Interviewer: A tyrosine stands out on this target, a DUF433 domain-containing protein, in a loop just past a glutamate-rich helix. The target sequence is: MARRSCYAEAVEETMTDQSLLERITAQAEIMDGKPVVRGTRLTVPFLLGLLAHGATVDEILEEYEGLTREDIQACLLFASRSLEQTSFLPSVREAI

The starting nanobody is: QVQLVESGGGLVQVGGSLRLSCVVSGSHFSLLVVGWYRQAPGKRREMVADIDPFGNTDYAGSVKGRFTISRDNAKKTSYLQMNNVKPEDTGVYYCRLDSDNDYWGQGTQVTVSS

A model of the two together, with the target as the first chain:
């Protein structure tokens, strides 16, 4: 049986993506408007930085009990969608 | 069971140096922001320095250039190197792990004498 997305699949790519992106919020009052996981002060760059430095999802969830696996997935999706909207030339100093 | 134990406090002369240590157990230390705070008698606890998992540091203006925070993830330990200490640096120094549960140590006394 199709989930709630069955009526929207022709219009949207997936209801799962939309549901995940709703977990990320940016409000001026919280971390100066940086994207955070809803209900926390944990920024998307911070959590992705942990992953980039070798943390597993399970280790992150163990230390940050307010998070779910879906919150980490939401961070990844948010970053992916942000990159789709921006053309990047690799920075010689940081990206290399 | 997360535990934080500060050590290295004591009496130090004005202009002297002291190194504080905070040993952490029961956590994935390398994933957490570690901070040092201090409190003088009758005053509010104030931030002194913190260091994130990536090595980025931030300092209170009153200690910038004199104190250095560092971490050794293999030993689950943070250090606060206090150089050129002033009487205003007197207080109880606490380490803190910034997580959902916000863990604090019991503190170590630093007393700066003239």
């Amino acid at each position: 049986m199709a989930r709630r997305s069955c009526y929207a699949e022709a219009v949207e790519e997936t209801m799962t993506d939309q549901s995940l992106l709703e977990r990320i919020t940016a409000q001026a009052e919280i971390m100066d408007g940086k994207p955070v996981v809803r209900g926390t002060r944990l920024t998307v760059p911070f959590l992705l930085g942990l992953l980039a430095h070798g943390a597993t999802v399970d280790e992150i969830l163990e230390e940050y009990e307010g998070l779910t696996r879906e919150d980490i997935q939401a961070c990844l999706l948010f970053a992916s969608r942000s990159l789709e909207q921006t053309s990047f030339l690799p920075s010689v100093r940081e990206a290399i | 069971q997360v535990q934080l134990v500060e050590s290295g406090g004591g009496l130090v002369q004005v202009g002297g140096s002291l190194r504080l240590s905070c040993v952490v157990s029961g956590s994935h230390f390398s994933l957490l922001v570690v901070g040092w705070y201090r409190q003088a008698p009758g005053k509010r606890r104030e931030m002194v320095a913190d260091i994130d998992p990536f090595g980025n540091t931030d300092y209170a203006g009153s200690v910038k250039g004199r104190f250095t925070i560092s971490r050794d993830n293999a030993k689950k330990t943070s250090y606060l190197q206090m150089n050129n200490v002033k009487p205003e640096d007197t207080g109880v120094y606490y380490c803190r792990l910034d997580s959902d549960n916000d863990y604090w140590g019991q503190g170590t006394q630093v007393t700066v004498s003239s």

How do they meet?

Designer: Numbering each chain sequentially, that tyrosine is target Y64. The binder's CDR1 lies along target E59, E62 and E63, CDR2 covers a helix bearing target F46 and L50, and CDR3 reaches the Y64 loop. All structures and binding changes here are computed predictions, not measurements.

Interviewer: Taking the start as the baseline, what do the binder edits F54Y and D98M do?

Designer: They give a predicted loss. In CDR2, F54 rests against target F46, G49, L50 and H53, while D98 in CDR3 only grazes target Y64. The variant has no reliable placement, and the two effects can't be separated.

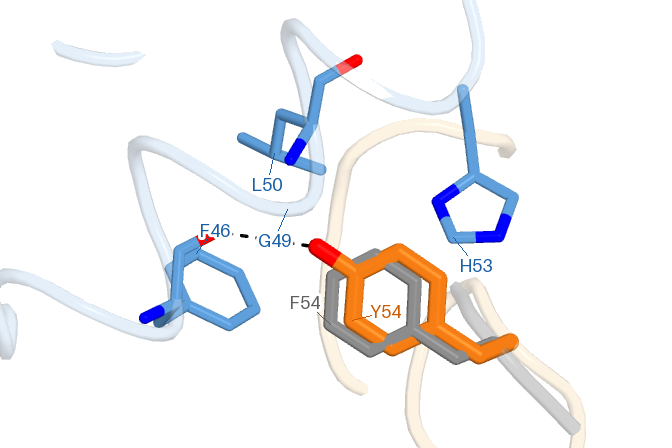
F54Y near target F46, G49, L50 and H53, with the old side chain gray, the new one orange and target residues blue. Throughout, dashed lines are the polar contacts of just the one model drawn; the description keeps to bonds found in a majority of the models.

Interviewer: And F54I with D98N?

Designer: That variant is predicted to bind far more weakly, and its pose is uncertain. Isoleucine stays hydrophobic but may lack the flat face that suits the target helix, although D98N also removes a charge.

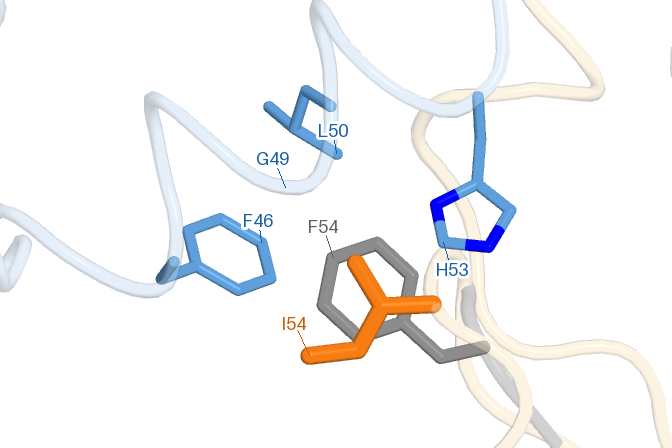
F54I beside target F46, G49, L50 and H53.

Interviewer: What about F54Y alone?

Designer: It brings a large predicted loss, with no dependable pose. Only a hydroxyl is added, so I infer that this mostly nonpolar patch has no room or partner for it.

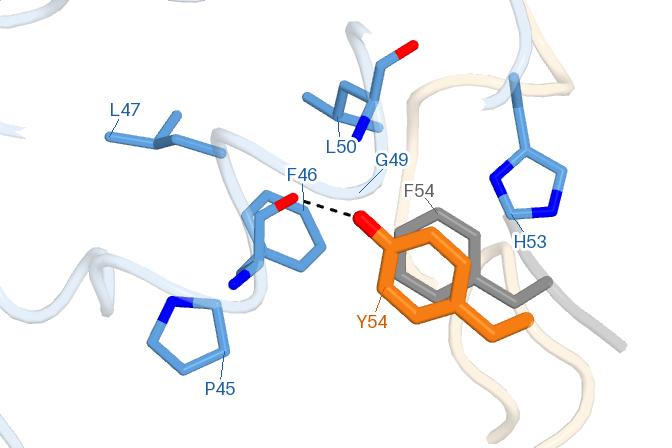
F54Y among target P45, F46, L47, G49, L50 and H53.

Interviewer: How does L32N with D100Y fare?

Designer: The pair is expected to enhance affinity. In CDR1, L32 simply leans on target E63 and Y64, whereas asparagine hydrogen-bonds to both. In CDR3, D100 hydrogen-bonds to the backbone of target E65 and G66; tyrosine gives that up and lies against target T40, Y64 and G66. Binder S99 also gains hydrogen bonds to target E63. Neither edit can take sole credit, and both join the baseline.

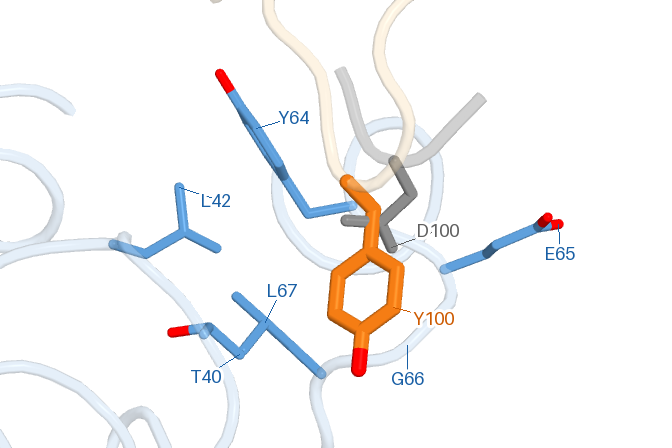
D100Y beside target T40, L42 and the Y64 to L67 loop.

Interviewer: Then Y100M?

Designer: A predicted gain, so methionine is carried forward. It trades the ring's contacts with target T40 and G66 for E65 and stays against Y64, while binder L31 picks up target I60. A flexible, nonpolar chain may follow this loop more easily than a rigid ring.

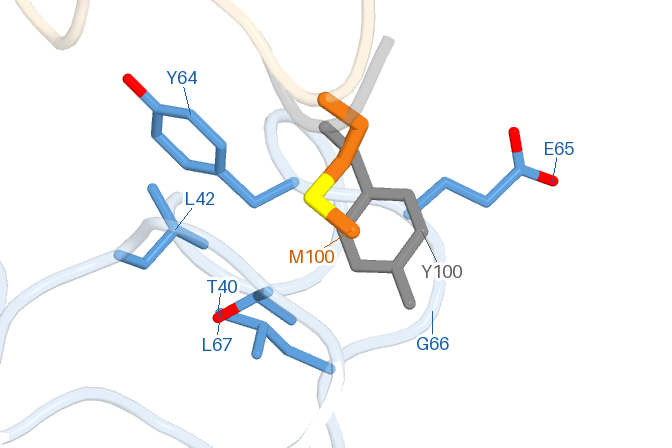
Y100M beside target T40, L42 and the Y64 to L67 loop.

Interviewer: What happens with F29E and P53T?

Designer: Affinity is expected to drop sharply, and no clear pose emerges. F29 in CDR1 has no lasting target contact, but P53 in CDR2 sits against target F46 and L50. Threonine could disturb that nonpolar fit, or glutamate could unsettle CDR1.

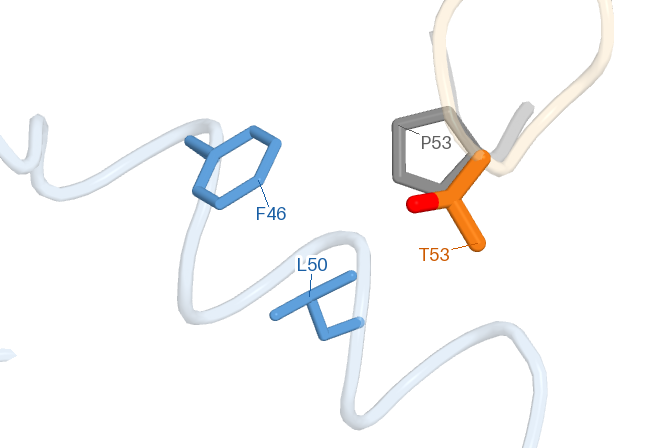
P53T near target F46 and L50, with the variant overlaid on the earlier pose.

Interviewer: And L31V with F54D?

Designer: A large predicted loss, without a trustworthy pose. L31 in CDR1 nestles among target L50, E59, I60 and E63, its backbone hydrogen-bonding to Y64. Valine has less reach, and aspartate brings charge to F54's nonpolar patch, so either could be responsible.

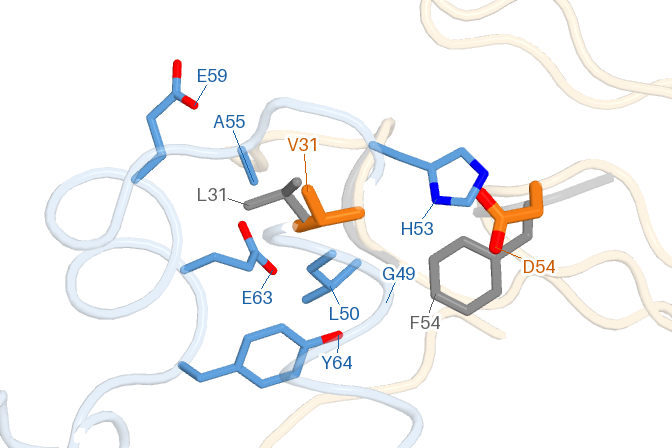
L31V and F54D near target L50, H53, E59, E63 and Y64, overlaid on the earlier pose.

Interviewer: What does N32W do?

Designer: It is expected to reduce affinity greatly, leaving the placement uncertain. Tryptophan is probably too bulky here to reproduce asparagine's hydrogen bonds to target E63 and Y64.

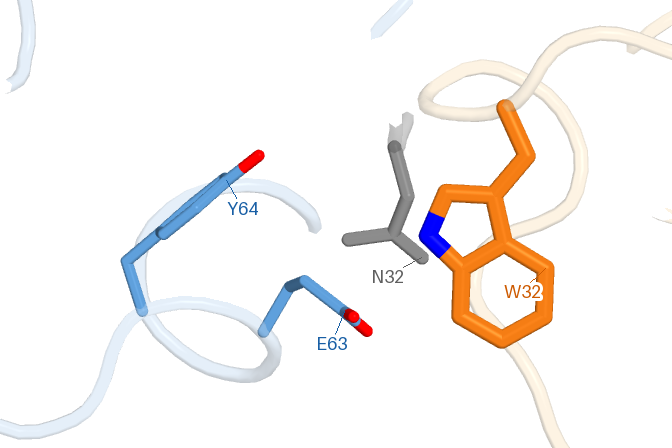
N32W beside target E63 and Y64.

Interviewer: How about F54L with D98V?

Designer: Much weaker binding is predicted, again with no settled pose. Leucine may cover target F46 and L50 less well than a ring does, though losing the charge at binder position 98 could contribute.

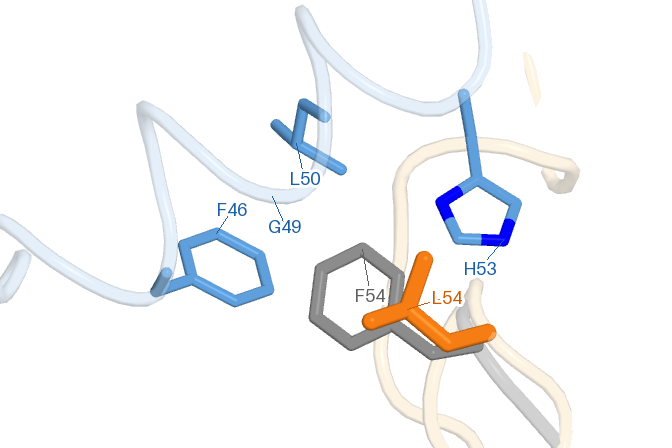
F54L beside target F46, G49, L50 and H53.

Interviewer: And F29N with N32T?

Designer: They produce a large predicted loss. Binder position 29 still makes no stable contact. T32 touches target E63 but lacks the hydrogen bonds to it and Y64, perhaps because it is too short. Binder S27 gains a bond to target E63, while binder H28 and L31 lose target E59 and I60, respectively.

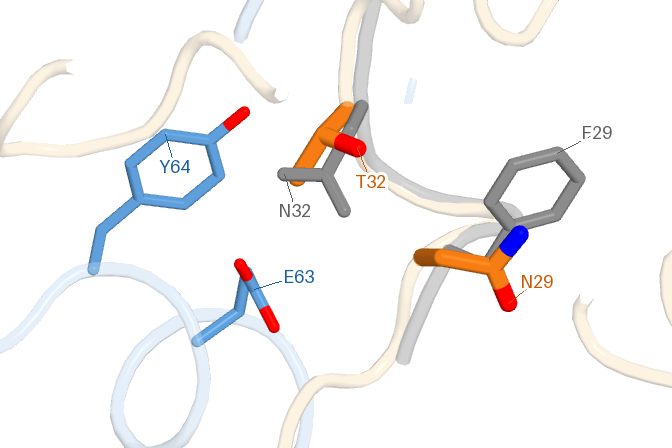
N32T and F29N, with target E63 and Y64.

Interviewer: What comes of D98K with S99E?

Designer: This variant is predicted to bind much more weakly. K98 finds no steady partner. S99 in CDR3 hydrogen-bonds to the side chain and backbone of target E63, whereas glutamate lies against target L42, F46 and Y64, possibly repelled by E63. Binder N32 also loses its bond to target Y64.

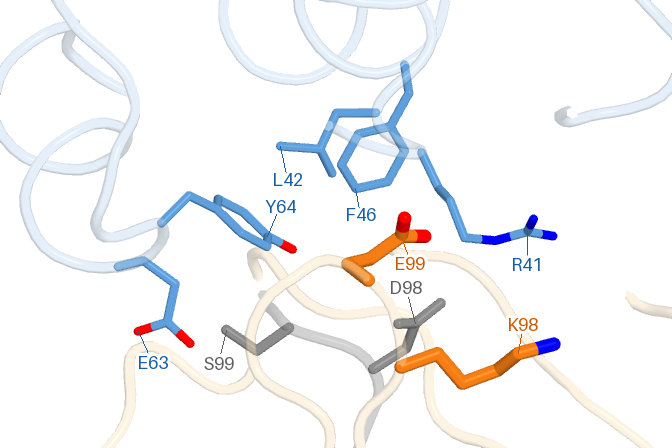
S99E and D98K, with target R41, L42, F46, E63 and Y64.

Interviewer: And L31F with N32M?

Designer: A steep predicted loss, with the pose unresolved. Phenylalanine may crowd leucine's niche by target L50 and I60, and methionine cannot donate asparagine's hydrogen bonds.

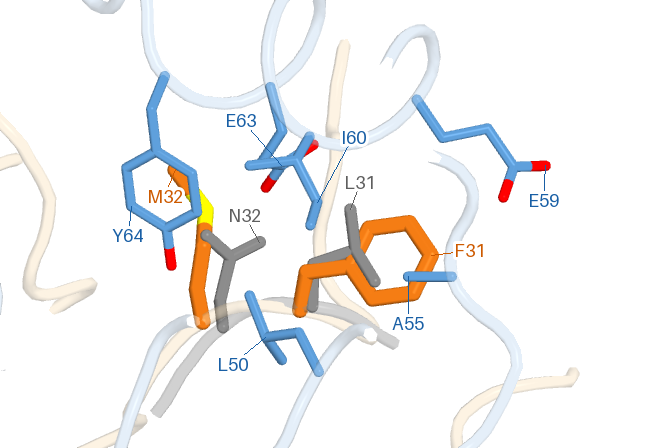
L31F and N32M among target L50, A55, E59, I60, E63 and Y64.

Interviewer: What about L31E with S99Y?

Designer: These are expected to reduce affinity severely, and the binder has no convincing placement. Glutamate would bring negative charge beside target E59 and E63, and tyrosine may not fit where serine bonds to E63.

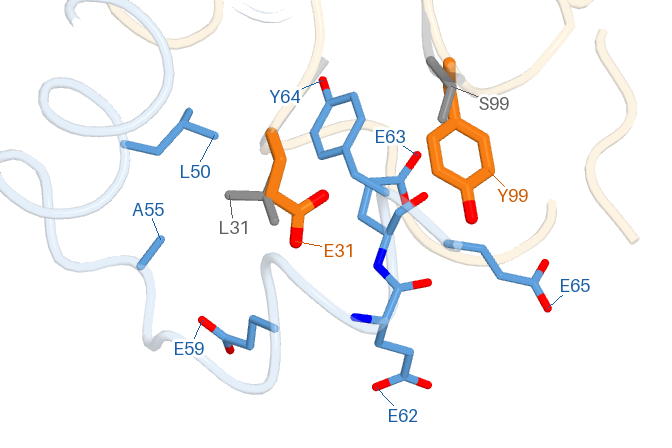
L31E and S99Y near target L50, E59, E62, E63 and Y64, overlaid on the earlier pose.

Interviewer: And L31D with F54L?

Designer: The predicted loss is large and the pose unreliable. Both binder residues normally touch target L50, so the pair plausibly weakens that hydrophobic contact from two sides while adding an acid near the target's glutamates.

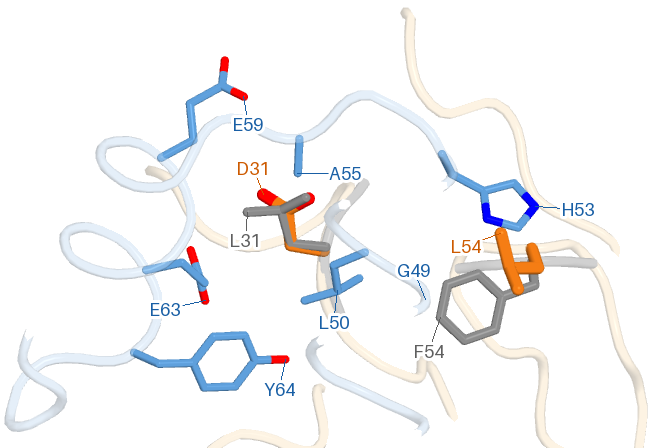
L31D and F54L near target L50, H53, E59, E63 and Y64, overlaid on the earlier pose.

Interviewer: How does L97K with D98E turn out?

Designer: It is predicted to bind more tightly, and both edits enter the baseline. L97 in CDR3 has no steady contact, but lysine forms a salt bridge with target E63. E98 only brushes target Y64, as aspartate does, and binder M100 gains target T40. The salt bridge is the likeliest cause, though no variant isolates it.

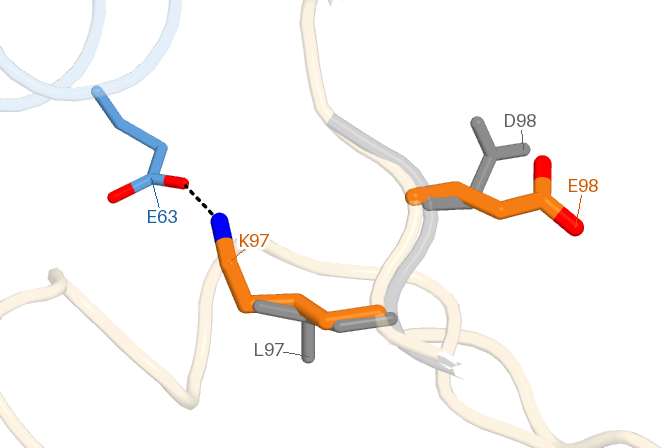
D98E and L97K, with target E63.

Interviewer: What does S99Y do by itself?

Designer: It gives a large predicted loss. Tyrosine gives up serine's bonds to target E63 and lies against target R41 and L42. Binder N32 loses both its hydrogen bonds, and binder L31 loses target L50. Despite a few new contacts, the bulky ring appears to shift the whole interface.

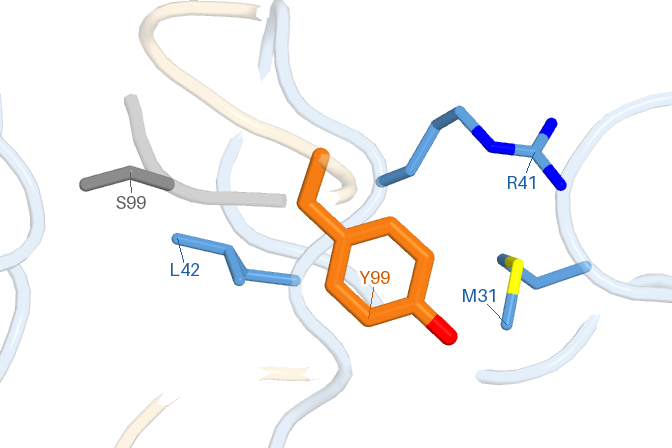
S99Y near target M31, R41 and L42, with the old binder overlaid on the new pose.

Interviewer: And L31A?

Designer: Far weaker binding is predicted, with no secure pose. Alanine can still make a backbone bond to target Y64, so leucine's reach toward target L50 and I60 is probably what is missing.

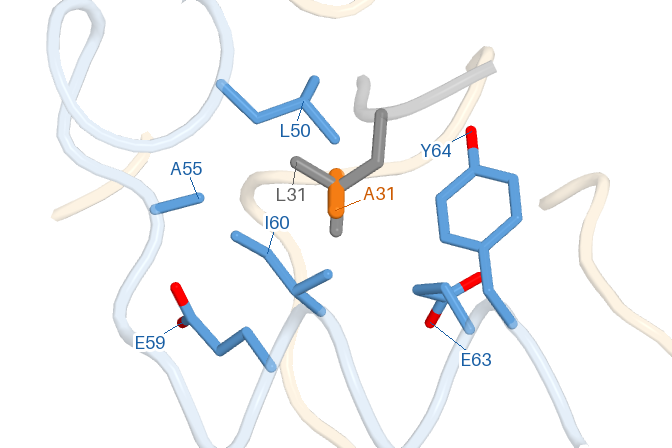
L31A among target L50, A55, E59, I60, E63 and Y64.

Interviewer: What about P53N with M100R?

Designer: Together they are expected to reduce affinity markedly, and the pose is in doubt. P53 covers target F46 and L50, and M100 by now touches target T40, L42, Y64, E65 and L67. Both edits put polar groups on largely nonpolar surfaces, so either might account for it.

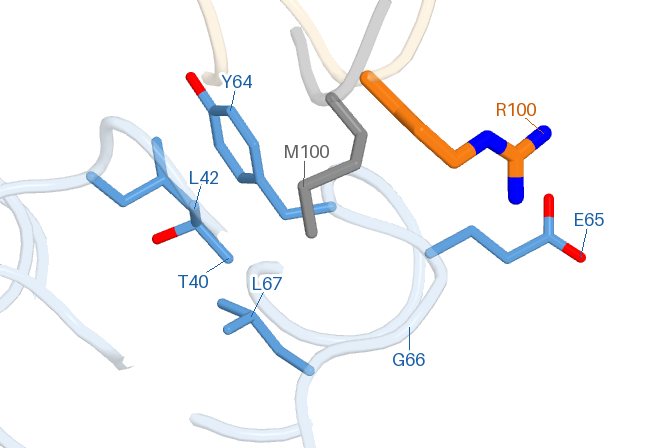
M100R near target T40, L42 and the Y64 to L67 loop, overlaid on the earlier pose.

Interviewer: Which design comes out best overall?

Designer: The one carrying L32N, L97K, D98E and D100M, which has a confidently modelled interface and a large predicted gain over the start. Its sequence is: QVQLVESGGGLVQVGGSLRLSCVVSGSHFSLNVVGWYRQAPGKRREMVADIDPFGNTDYAGSVKGRFTISRDNAKKTSYLQMNNVKPEDTGVYYCRKESMNDYWGQGTQVTVSS

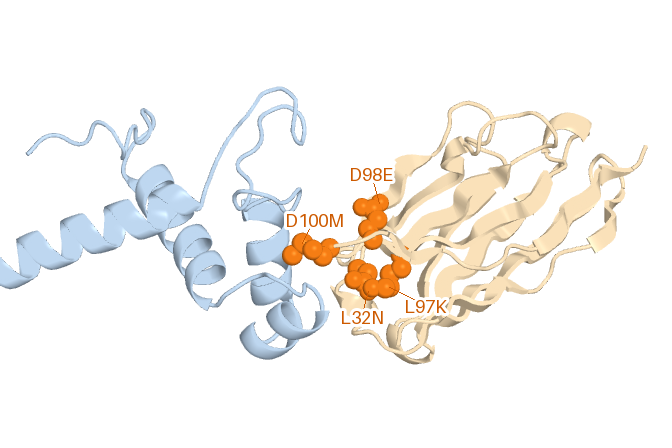
The final complex, with the target pale blue, the binder pale orange and side chains that differ from the start as orange spheres.

Interviewer: So what does this target want from a binder?

Designer: The predictions favor polar partners around target E63: asparagine at binder position 32, a small serine at 99 and probably lysine at 97, with binder H28 hydrogen-bonding to target E62 and E63. Around those they favor fitted nonpolar side chains: leucine at 31 against target L50 and I60, proline at 53 and phenylalanine at 54 over target F46 and L50, and methionine at 100 along the Y64 loop. They disfavor bulky rings at 32 or 99, shrinking L31, and even an added hydroxyl on F54. Acids at 31 or 99, beside the target's glutamates, also look best avoided, though that evidence comes only from paired edits.